The target is a putative pterin-4-alpha-carbinolamine dehydratase from a Microthrixaceae bacterium.

Target sequence: MNDSTDASPEEAPRRERLSDDDLRSWAADHHPWAVGTGSDRLLREYRFESFGAAMRFMAKVAPVADELDHHPKWENVHDRVAVELSTHDRGGVTELDLELARAMDRAAHEVEIGKCPLPAPVPLR

Starting minibinder sequence: YHYLSWIEFFKEMFKDQKAYLKEFEKFLEKAKKNPEKLEEYFDEFLEKMEKFYKKDPFRFRFY

Here is the predicted structure of the unmutated complex.
């Protein structure tokens, strides 16, 4: 059997660059994410109710970025977080960026509804 | 070999902000003693940080 599947859960490479059409279609379905000039990055700004809400948002996202080994370019000013996603070594946007974007949207939603528990501590060894 | 990513994230965020780091460490010590109150202690920390921010706003930027 030469299907090379070994039951891998990730049949499509997560680091494969999306075509411009797929990227634009994704952004159209995930407003307000926007495709940057040159189709090589995704952009979004989150605005929260407070400084503390923005902090909880970033605290929620940080471990996901670490687990993916893929980190956003982001900036926080008080209650706002501006985000740029791209996969630099691929010169564009990959499925990994989309995974992170979805995780950020989920985290922002949890903060918005007032229920954003911190990730449980994991003891250092 | 896991690190708590959000703890390290905030340590890096506040690395040049001694008042923020001091209060963050106090939060961490309280949370170690009573982990079930983690959320309450974090809210207390955030209230103090917002006071600091009002007095001396700054921008956090990451790449």
């Amino acid at each position: 059997m030469n299907d090379s599947t070994d039951a891998s859960p990730e049949e499509a490479p997560r680091r494969e660059r999306l075509s411009d059409d797929d990227l634009r279609s994704w952004a159209a379905d995930h407003h307000p994410w926007a495709v940057g000039t040159g189709s090589d990055r995704l952009l979004r700004e989150y605005r929260f109710e407070s400084f503390g809400a923005a902090m909880r948002f970033m605290a929620k996202v940080a471990p996901v970025a670490d687990e993916l080994d893929h980190h956003p370019k982001w900036e926080n000013v008080h209650d706002r977080v501006a985000v740029e996603l791209s996969t630099h070594d691929r010169g564009g946007v990959t499925e990994l960026d989309l995974e992170l974007a979805r995780a950020m949207d989920r985290a922002a939603h949890e903060v918005e509804i007032g229920k954003c528990p911190l990730p449980a501590p994991v003891p250092l060894r | 070999y896991h690190y708590l990513s959000w703890i390290e994230f905030f340590k890096e965020m506040f690395k040049d902000q001694k008042a923020y780091l001091k209060e963050f460490e106090k939060f961490l010590e309280k949370a170690k003693k009573n982990p079930e109150k983690l959320e309450e202690y974090f809210d207390e920390f955030l209230e103090k940080m917002e006071k600091f921010y009002k007095k001396d706003p700054f921008r956090f930027r990451f790449y």

All structures and changes in binding described here are computed predictions, not laboratory measurements.

The first step is Phe62Gln, in the binder's strand. Phe62 pairs backbone to backbone with the target's Trp74 and rests against that residue. The replacement is predicted to boost binding and is carried forward. Gln62 keeps both the pairing and the packing while adding a hydrogen bond to Trp74, so a side chain with a polar tip seems to suit this spot better than a purely hydrophobic ring.

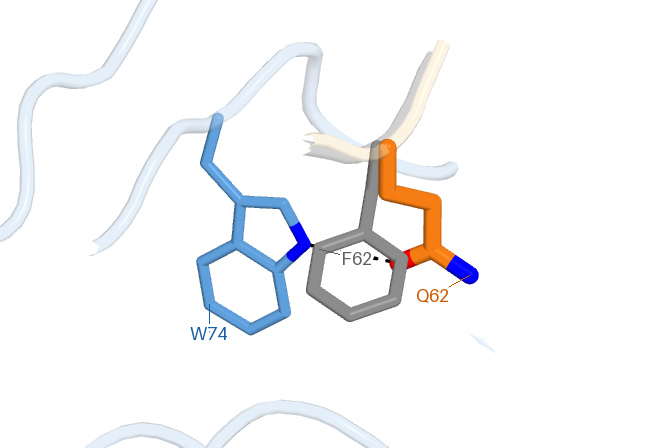
Phe62Gln beside the target's Trp74, with the old side chain in gray, the new one in orange and the target in blue. Throughout, dashed lines are the polar contacts of just the one model drawn; the text follows the consensus of the predictions, so the two can differ.

Leu46Arg alters the binder's third helix, where the leucine lies against the target's Gly52, Met55 and Arg56. This variant ranks worse and is dropped. Arg46 retains only the contact with Gly52, and nearby binder residues rearrange around the target's Met55. A positive charge is probably a poor match for a site lined by a methionine and another arginine.

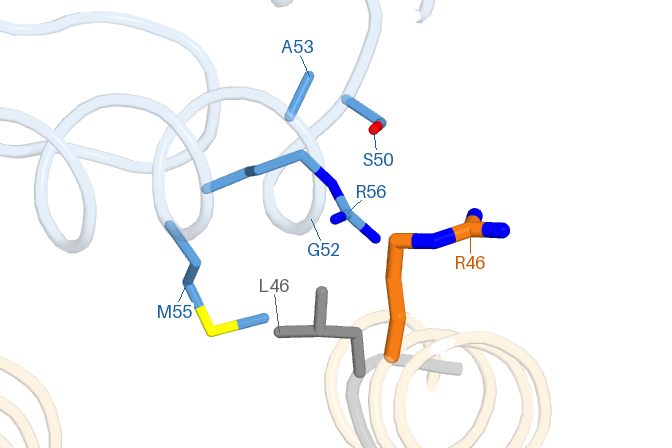
Leu46Arg with the target's Gly52, Met55 and Arg56.

Glu39Asn replaces a binder residue that forms a salt bridge with the target's Arg56, touches Pro117 and hydrogen-bonds to the backbone of Leu118. Predicted binding is essentially unchanged, and Glu39 stays. The asparagine preserves the contacts with Pro117 and Leu118 but gives up the salt bridge. That bridge appears dispensable, perhaps because the binder's Asp43 also pairs with the target's Arg56.

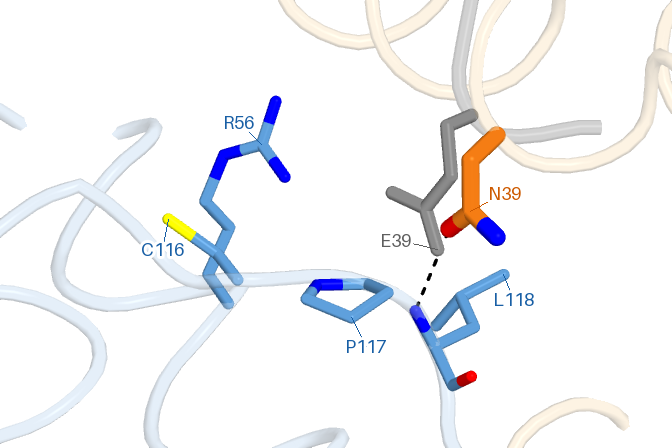
Glu39Asn near the target's Arg56, Pro117 and Leu118.

In the binder's first helix, Trp6Gln exchanges a ring that touches the target's Ala59, Leu118 and Pro119 and hydrogen-bonds to the Pro119 backbone. The result ranks better and becomes the best design so far. Gln6 bonds to the backbone of the target's Ala59 and leans on Pro63, while the binder's Glu39 lets go of the target's Pro117 and Leu118. The binder's Phe9, Met13 and Phe14 gain contacts with the target's Ala59, Phe51 and Met55, respectively. Removing the bulky ring may let this helix settle against the target's helical face, which seems to matter more than holding its C-terminal tail.

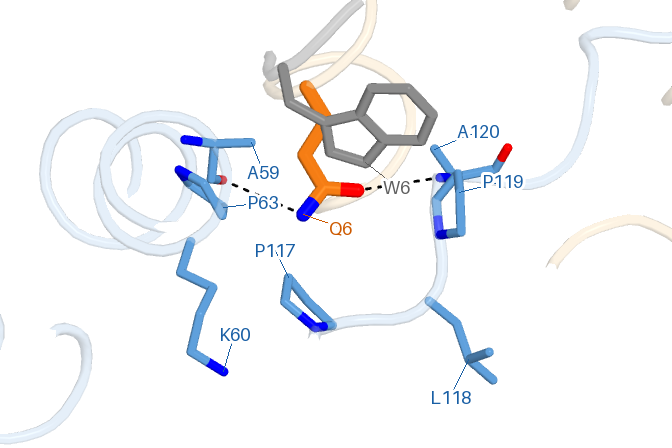
Trp6Gln among the target's Ala59, Pro63, Leu118 and Pro119.

Next comes Met13Val + Arg59His. The binder's Met13 reaches the target's Phe51, Met55 and Met58, while its Arg59 lies along the target's Glu75 and Val77 and forms a salt bridge with the former. Together the replacements are predicted to diminish binding sharply, and neither is kept. Val13 only grazes Met55, His59 holds on to Val77 alone, and the binder's Phe14, Leu46 and Met49 all lose the target's Met55. A thinner hydrophobic core and a broken salt bridge are both plausible causes, and this step cannot separate them.

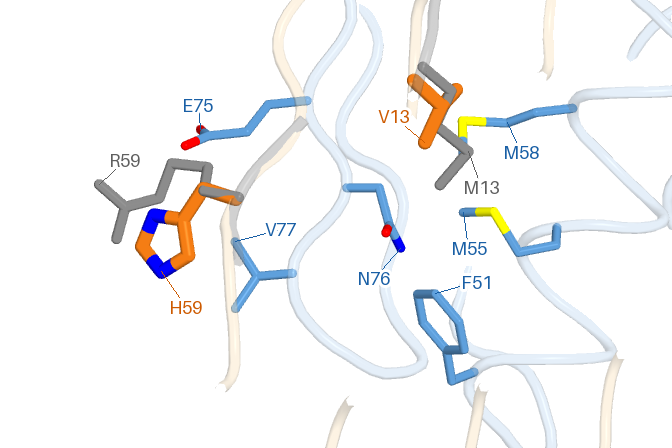
Met13Val + Arg59His with the target's Phe51, Met55, Met58, Glu75 and Val77.

Phe9Gly + Gln62Phe changes both the first helix and the strand. The binder's Phe9 sits among the target's Met58, Ala59, Ala62 and Trp74, and Gln62 has its backbone pairing, extra hydrogen bond and packing with Trp74. The pair ranks far worse and is discarded. Gly9 merely brushes the target's Asp66, Phe62 lacks the extra bond, and the binder shifts, pulling its Ser5 away from the target's Pro63 and Asp66. Undoing the first step probably costs something, while glycine would be expected both to empty a hydrophobic site and to loosen the helix.

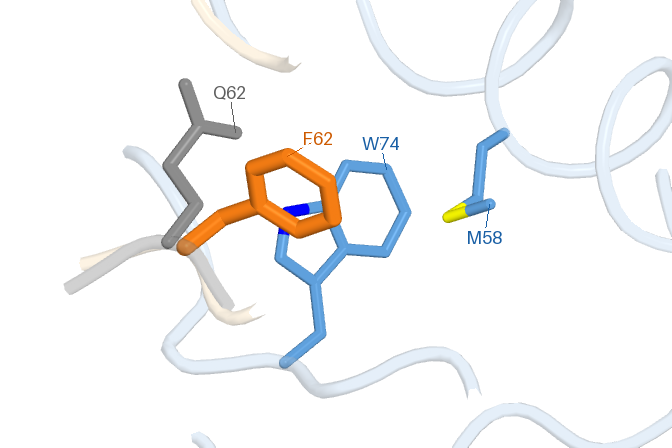
The Gln62Phe replacement beside the target's Met58 and Trp74.

Met49Glu acts on a residue of the binder's third helix that touches the target's Phe51 and Met55. Binding is predicted to diminish greatly, so the design reverts. Glu49 finds no lasting partner, and the neighboring binder residue Glu50 loses its contact with the target's Phe51 and its hydrogen bonds to the Phe51 and Gly52 backbone. The likely problem is a carboxylate on a hydrophobic patch, where nothing compensates it for shedding water.

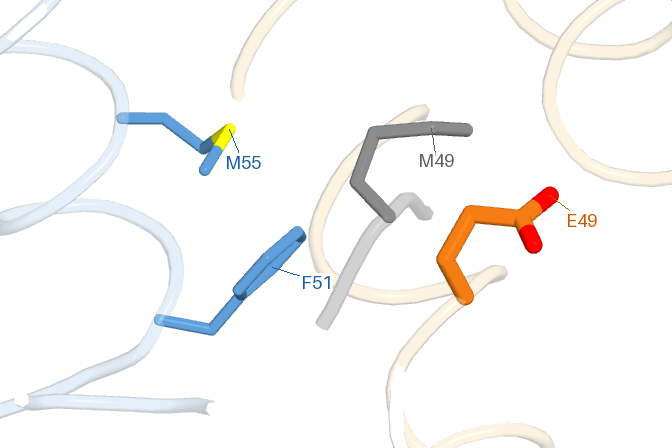
Met49Glu facing the target's Phe51 and Met55.

Near the binder's N-terminus, His2Lys replaces a loop residue that touches the target's Pro63. The variant ranks about level with the best design so far and is not adopted. Lys2 makes no persistent contact, and the bond from the binder's Gln6 to the target's Ala59 backbone also disappears. Neither interaction seems to carry much weight.

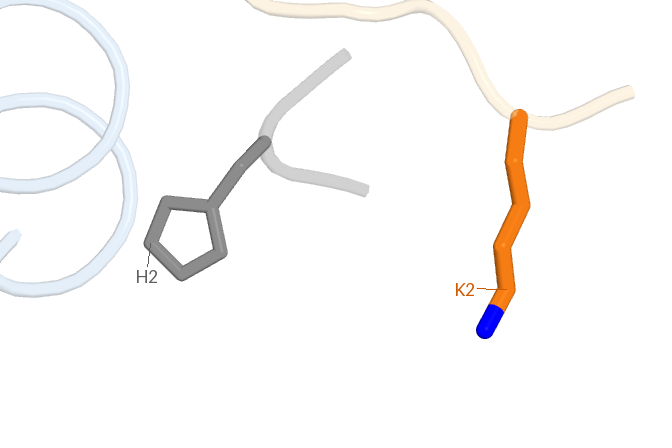
His2Lys, with the previous binder overlaid on the new pose and no target residue near enough to draw.

The following step is Glu8Arg + Met49Ala. The binder's Glu8 sits close to the like-charged Asp66 of the target, and Met49 still touches the target's Phe51 and Met55. This combination is predicted to boost binding, and both replacements go forward. Arg8 forms a salt bridge with Asp66, while Ala49 keeps the contact with Met55 only. Turning repulsion into attraction is an appealing explanation, although neither replacement is tested alone. Since alanine is accommodated at position 49, the earlier trouble with glutamate probably came from its charge more than from the loss of methionine's bulk.

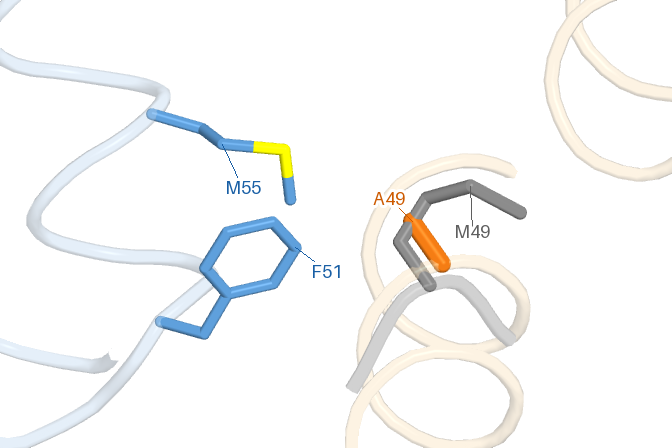
The Met49Ala replacement next to the target's Phe51 and Met55.

Phe58Gly removes a ring from the loop before the binder's strand, where it rests on the target's Phe51. The design ranks much worse, and Phe58 is retained. Gly58 makes only glancing contact with the target's Asn76 and Val77. The binder's Met13 loses the target's Phe51 and Met55, and Phe14 also loses Met55. The ring likely helps hold this hydrophobic cluster together, and glycine may make the loop too flexible as well.

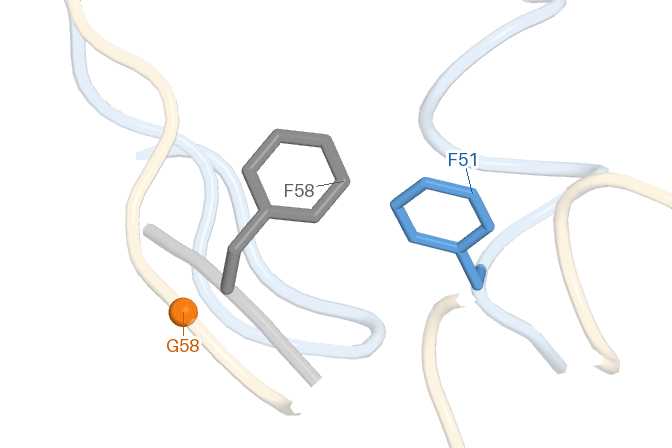
Phe58Gly beside the target's Phe51.

Phe9Tyr adds a hydroxyl to the binder ring seated among the target's Met58, Ala59, Ala62 and Trp74. The prediction is a large drop in binding, and the replacement is rejected. Tyr9 still meets Ala62 and Trp74 but no longer Met58 or Ala59, and the binder's Gln6 comes off the target's Pro63. The site appears too snug and nonpolar for the hydroxyl. Together with the glycine variant, this suggests a need for a hydrophobic group of just the right size.

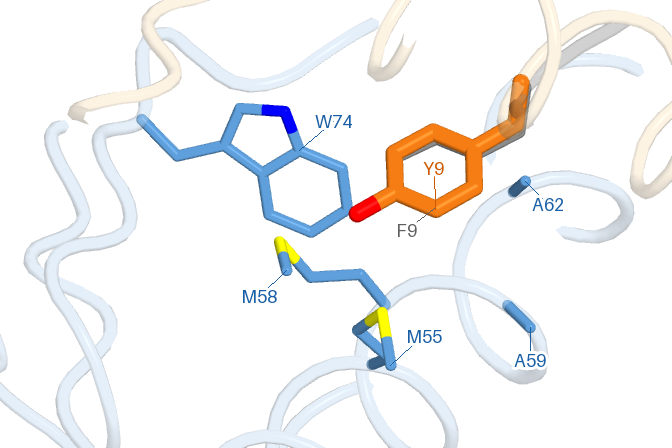
Phe9Tyr among the target's Met55, Met58, Ala59, Ala62 and Trp74.

Phe60Asn falls in the binder's strand, where the phenylalanine touches the target's Met58 and Asn76 and pairs with the Asn76 backbone. It ranks far below the best design so far and is set aside. Asn60 keeps no stable contact, not even the backbone pairing. The binder's Met13 also loses the target's Phe51, and Phe14 and Ala49 lose its Met55. The ring probably anchors the strand to the hydrophobic core, something a small polar side chain cannot do.

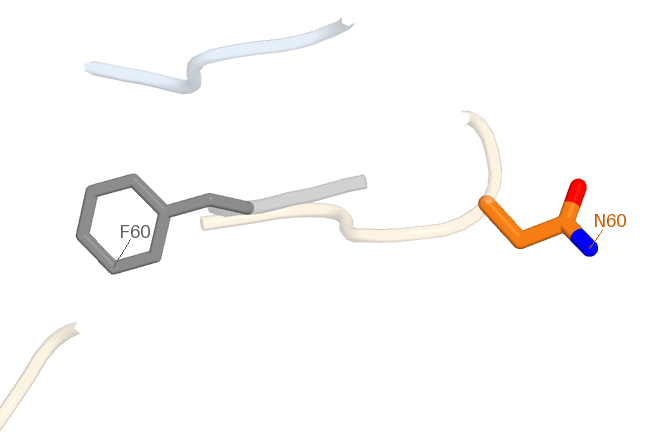
Phe60Asn, with the earlier binder superimposed on the new pose and no target residue within drawing range.

Gln62Ile revisits the binder residue that pairs with, touches and makes an extra hydrogen bond to the target's Trp74. It is predicted to diminish binding, so glutamine remains. Ile62 keeps the pairing and packing but not the extra bond, and the binder's first helix loses contacts with the target's Phe51, Met55 and Pro63. Both isoleucine and phenylalanine fall short of glutamine here, which points to the value of its polar tip.

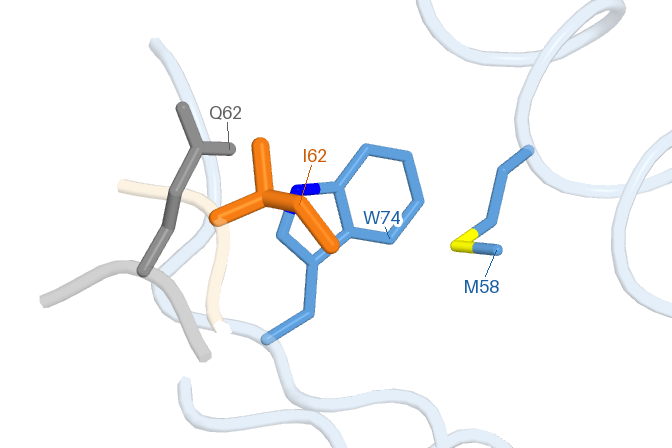
Gln62Ile with the target's Met58 and Trp74.

Glu39Ala + Tyr53Trp changes the binder's third helix at both ends. Glu39 forms a salt bridge with the target's Arg56, while Tyr53 touches the target's Phe51 and His78 and hydrogen-bonds to the His78 backbone. The ranking hardly moves, and the pair is not taken up. Ala39 has no regular contact, and Trp53 trades the hydrogen bond for added contact with the target's Val77. The effects could offset each other, but the result agrees with Glu39Asn in suggesting that this salt bridge is optional.

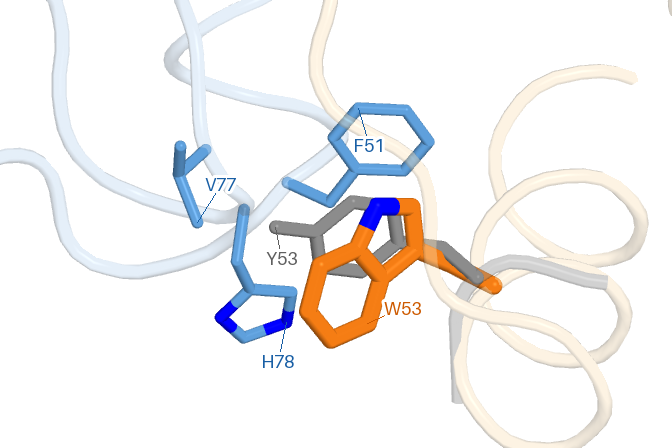
The Tyr53Trp replacement against the target's Phe51, Val77 and His78.

Arg59Lys + Phe60Met alters adjacent binder residues. Arg59 touches the target's Glu75 and Val77, with a salt bridge to Glu75, and Phe60 touches the target's Met58 and Asn76 while pairing with the latter's backbone. Predicted binding diminishes steeply, and both original residues stay. Lys59 reproduces the arginine's contacts, and Met60 keeps Met58 and the pairing but no longer packs against Asn76. The binder's Phe14 and Ala49 lose the target's Met55, as they do with Phe60Asn. That resemblance casts suspicion on the missing ring, though the lysine cannot be cleared.

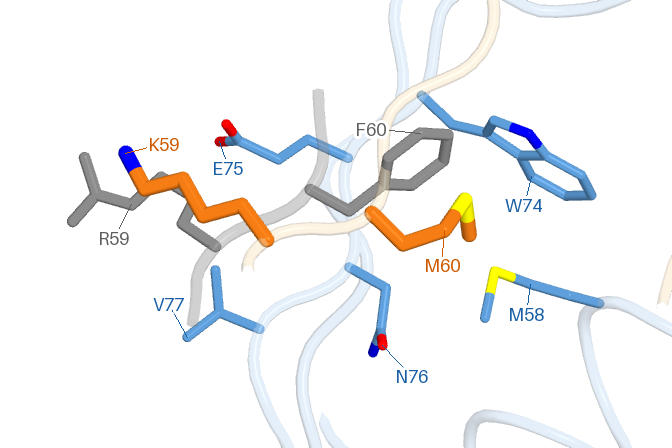
Arg59Lys + Phe60Met along the target's Met58, Trp74, Glu75, Asn76 and Val77.

Arg8Lys swaps the binder's salt-bridge partner for the target's Asp66. No appreciable change in binding is predicted, and arginine is kept. Lys8 forms the same bridge, so either positive side chain seems to serve.

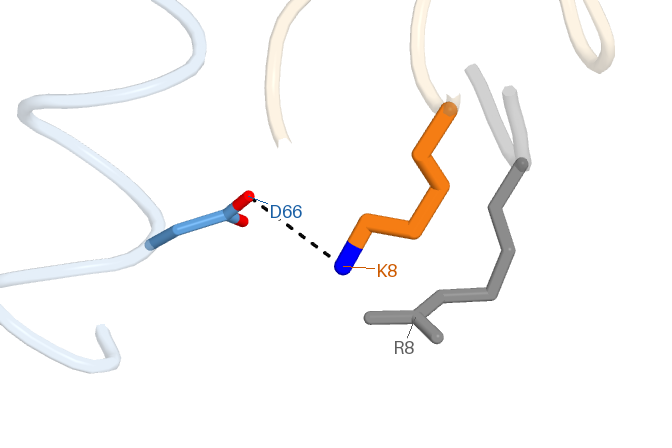
Arg8Lys opposite the target's Asp66.

In Phe10Tyr + Leu46Lys, the outgoing binder residues both touch the target's Met55, with Phe10 also reaching its Ala59 and Leu46 its Arg56. This variant ranks far worse and is abandoned. The complex cannot be modelled reliably, so there are no new contacts to interpret. Lysine may repeat the charge mismatch suspected for Leu46Arg, and the hydroxyl may be unwelcome on a nonpolar surface, but their shares are unknown.

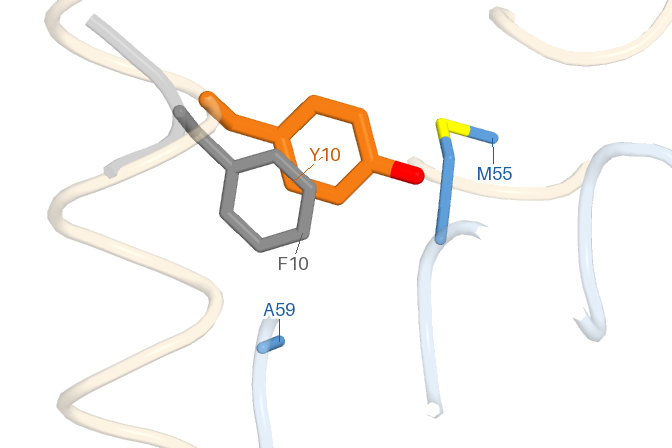
Phe10Tyr near the target's Met55 and Ala59, with the variant overlaid on the earlier design's pose.

Arg61Met replaces a binder strand residue that lies against the target's Glu75 and forms a salt bridge with it. The two designs rank about equally, and Arg61 stays. Met61 keeps the packing without the charge, perhaps at little cost because the binder's Arg59 still pairs with the same glutamate.

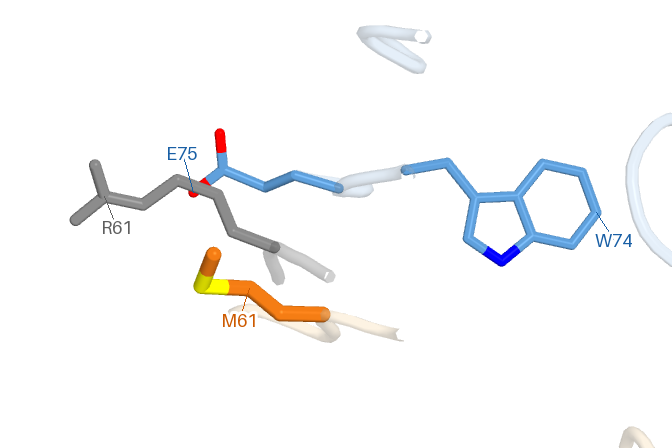
Arg61Met beside the target's Trp74 and Glu75.

The best design overall carries Trp6Gln + Glu8Arg + Met49Ala + Phe62Gln. It ranks far better than the starting design, and its interface is predicted with confidence.

Final sequence: YHYLSQIRFFKEMFKDQKAYLKEFEKFLEKAKKNPEKLEEYFDEFLEKAEKFYKKDPFRFRQY

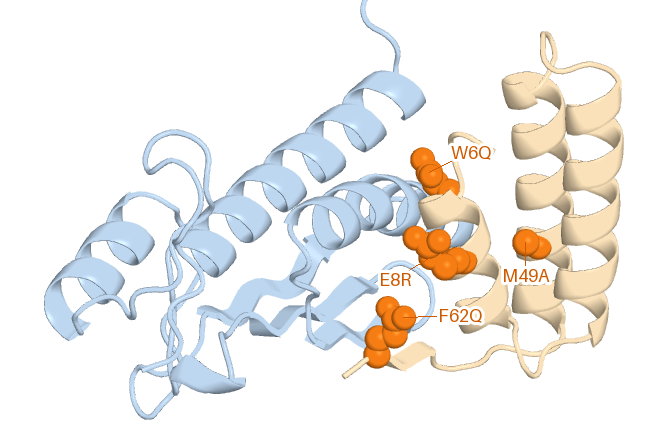
The whole final complex, with the target in pale blue, the binder in pale orange and the side chains that differ from the start as orange spheres.

The predictions favor a binder that covers the target's hydrophobic face at Phe51, Met55, Met58, Ala59 and Ala62 and pairs a strand with its Trp74 and Asn76. The clearest preferences are for phenylalanine at binder positions 9, 58 and 60 and leucine at 46. Phe10 and Met13 belong to the same core and are worth keeping, although each is changed only alongside another residue. Position 49 accommodates a nonpolar side chain as small as alanine.

Around that core, the predictions favor glutamine at binder position 62, where it can hydrogen-bond to the target's Trp74, and glutamine over tryptophan at position 6, even at the expense of contacts with the target's tail. Arginine or lysine at position 8 complements the target's Asp66. Binder positions 2, 39 and 61 look tolerant, and 53 may accept another aromatic ring. The salt bridges from 39 and 61 each seem optional while the binder's Asp43 and Arg59 remain to meet the target's Arg56 and Glu75. The changes to avoid are charges at binder positions 46 and 49, a hydroxyl on the ring at 9, and the loss of any ring that ties the helices and strand to the target's hydrophobic face.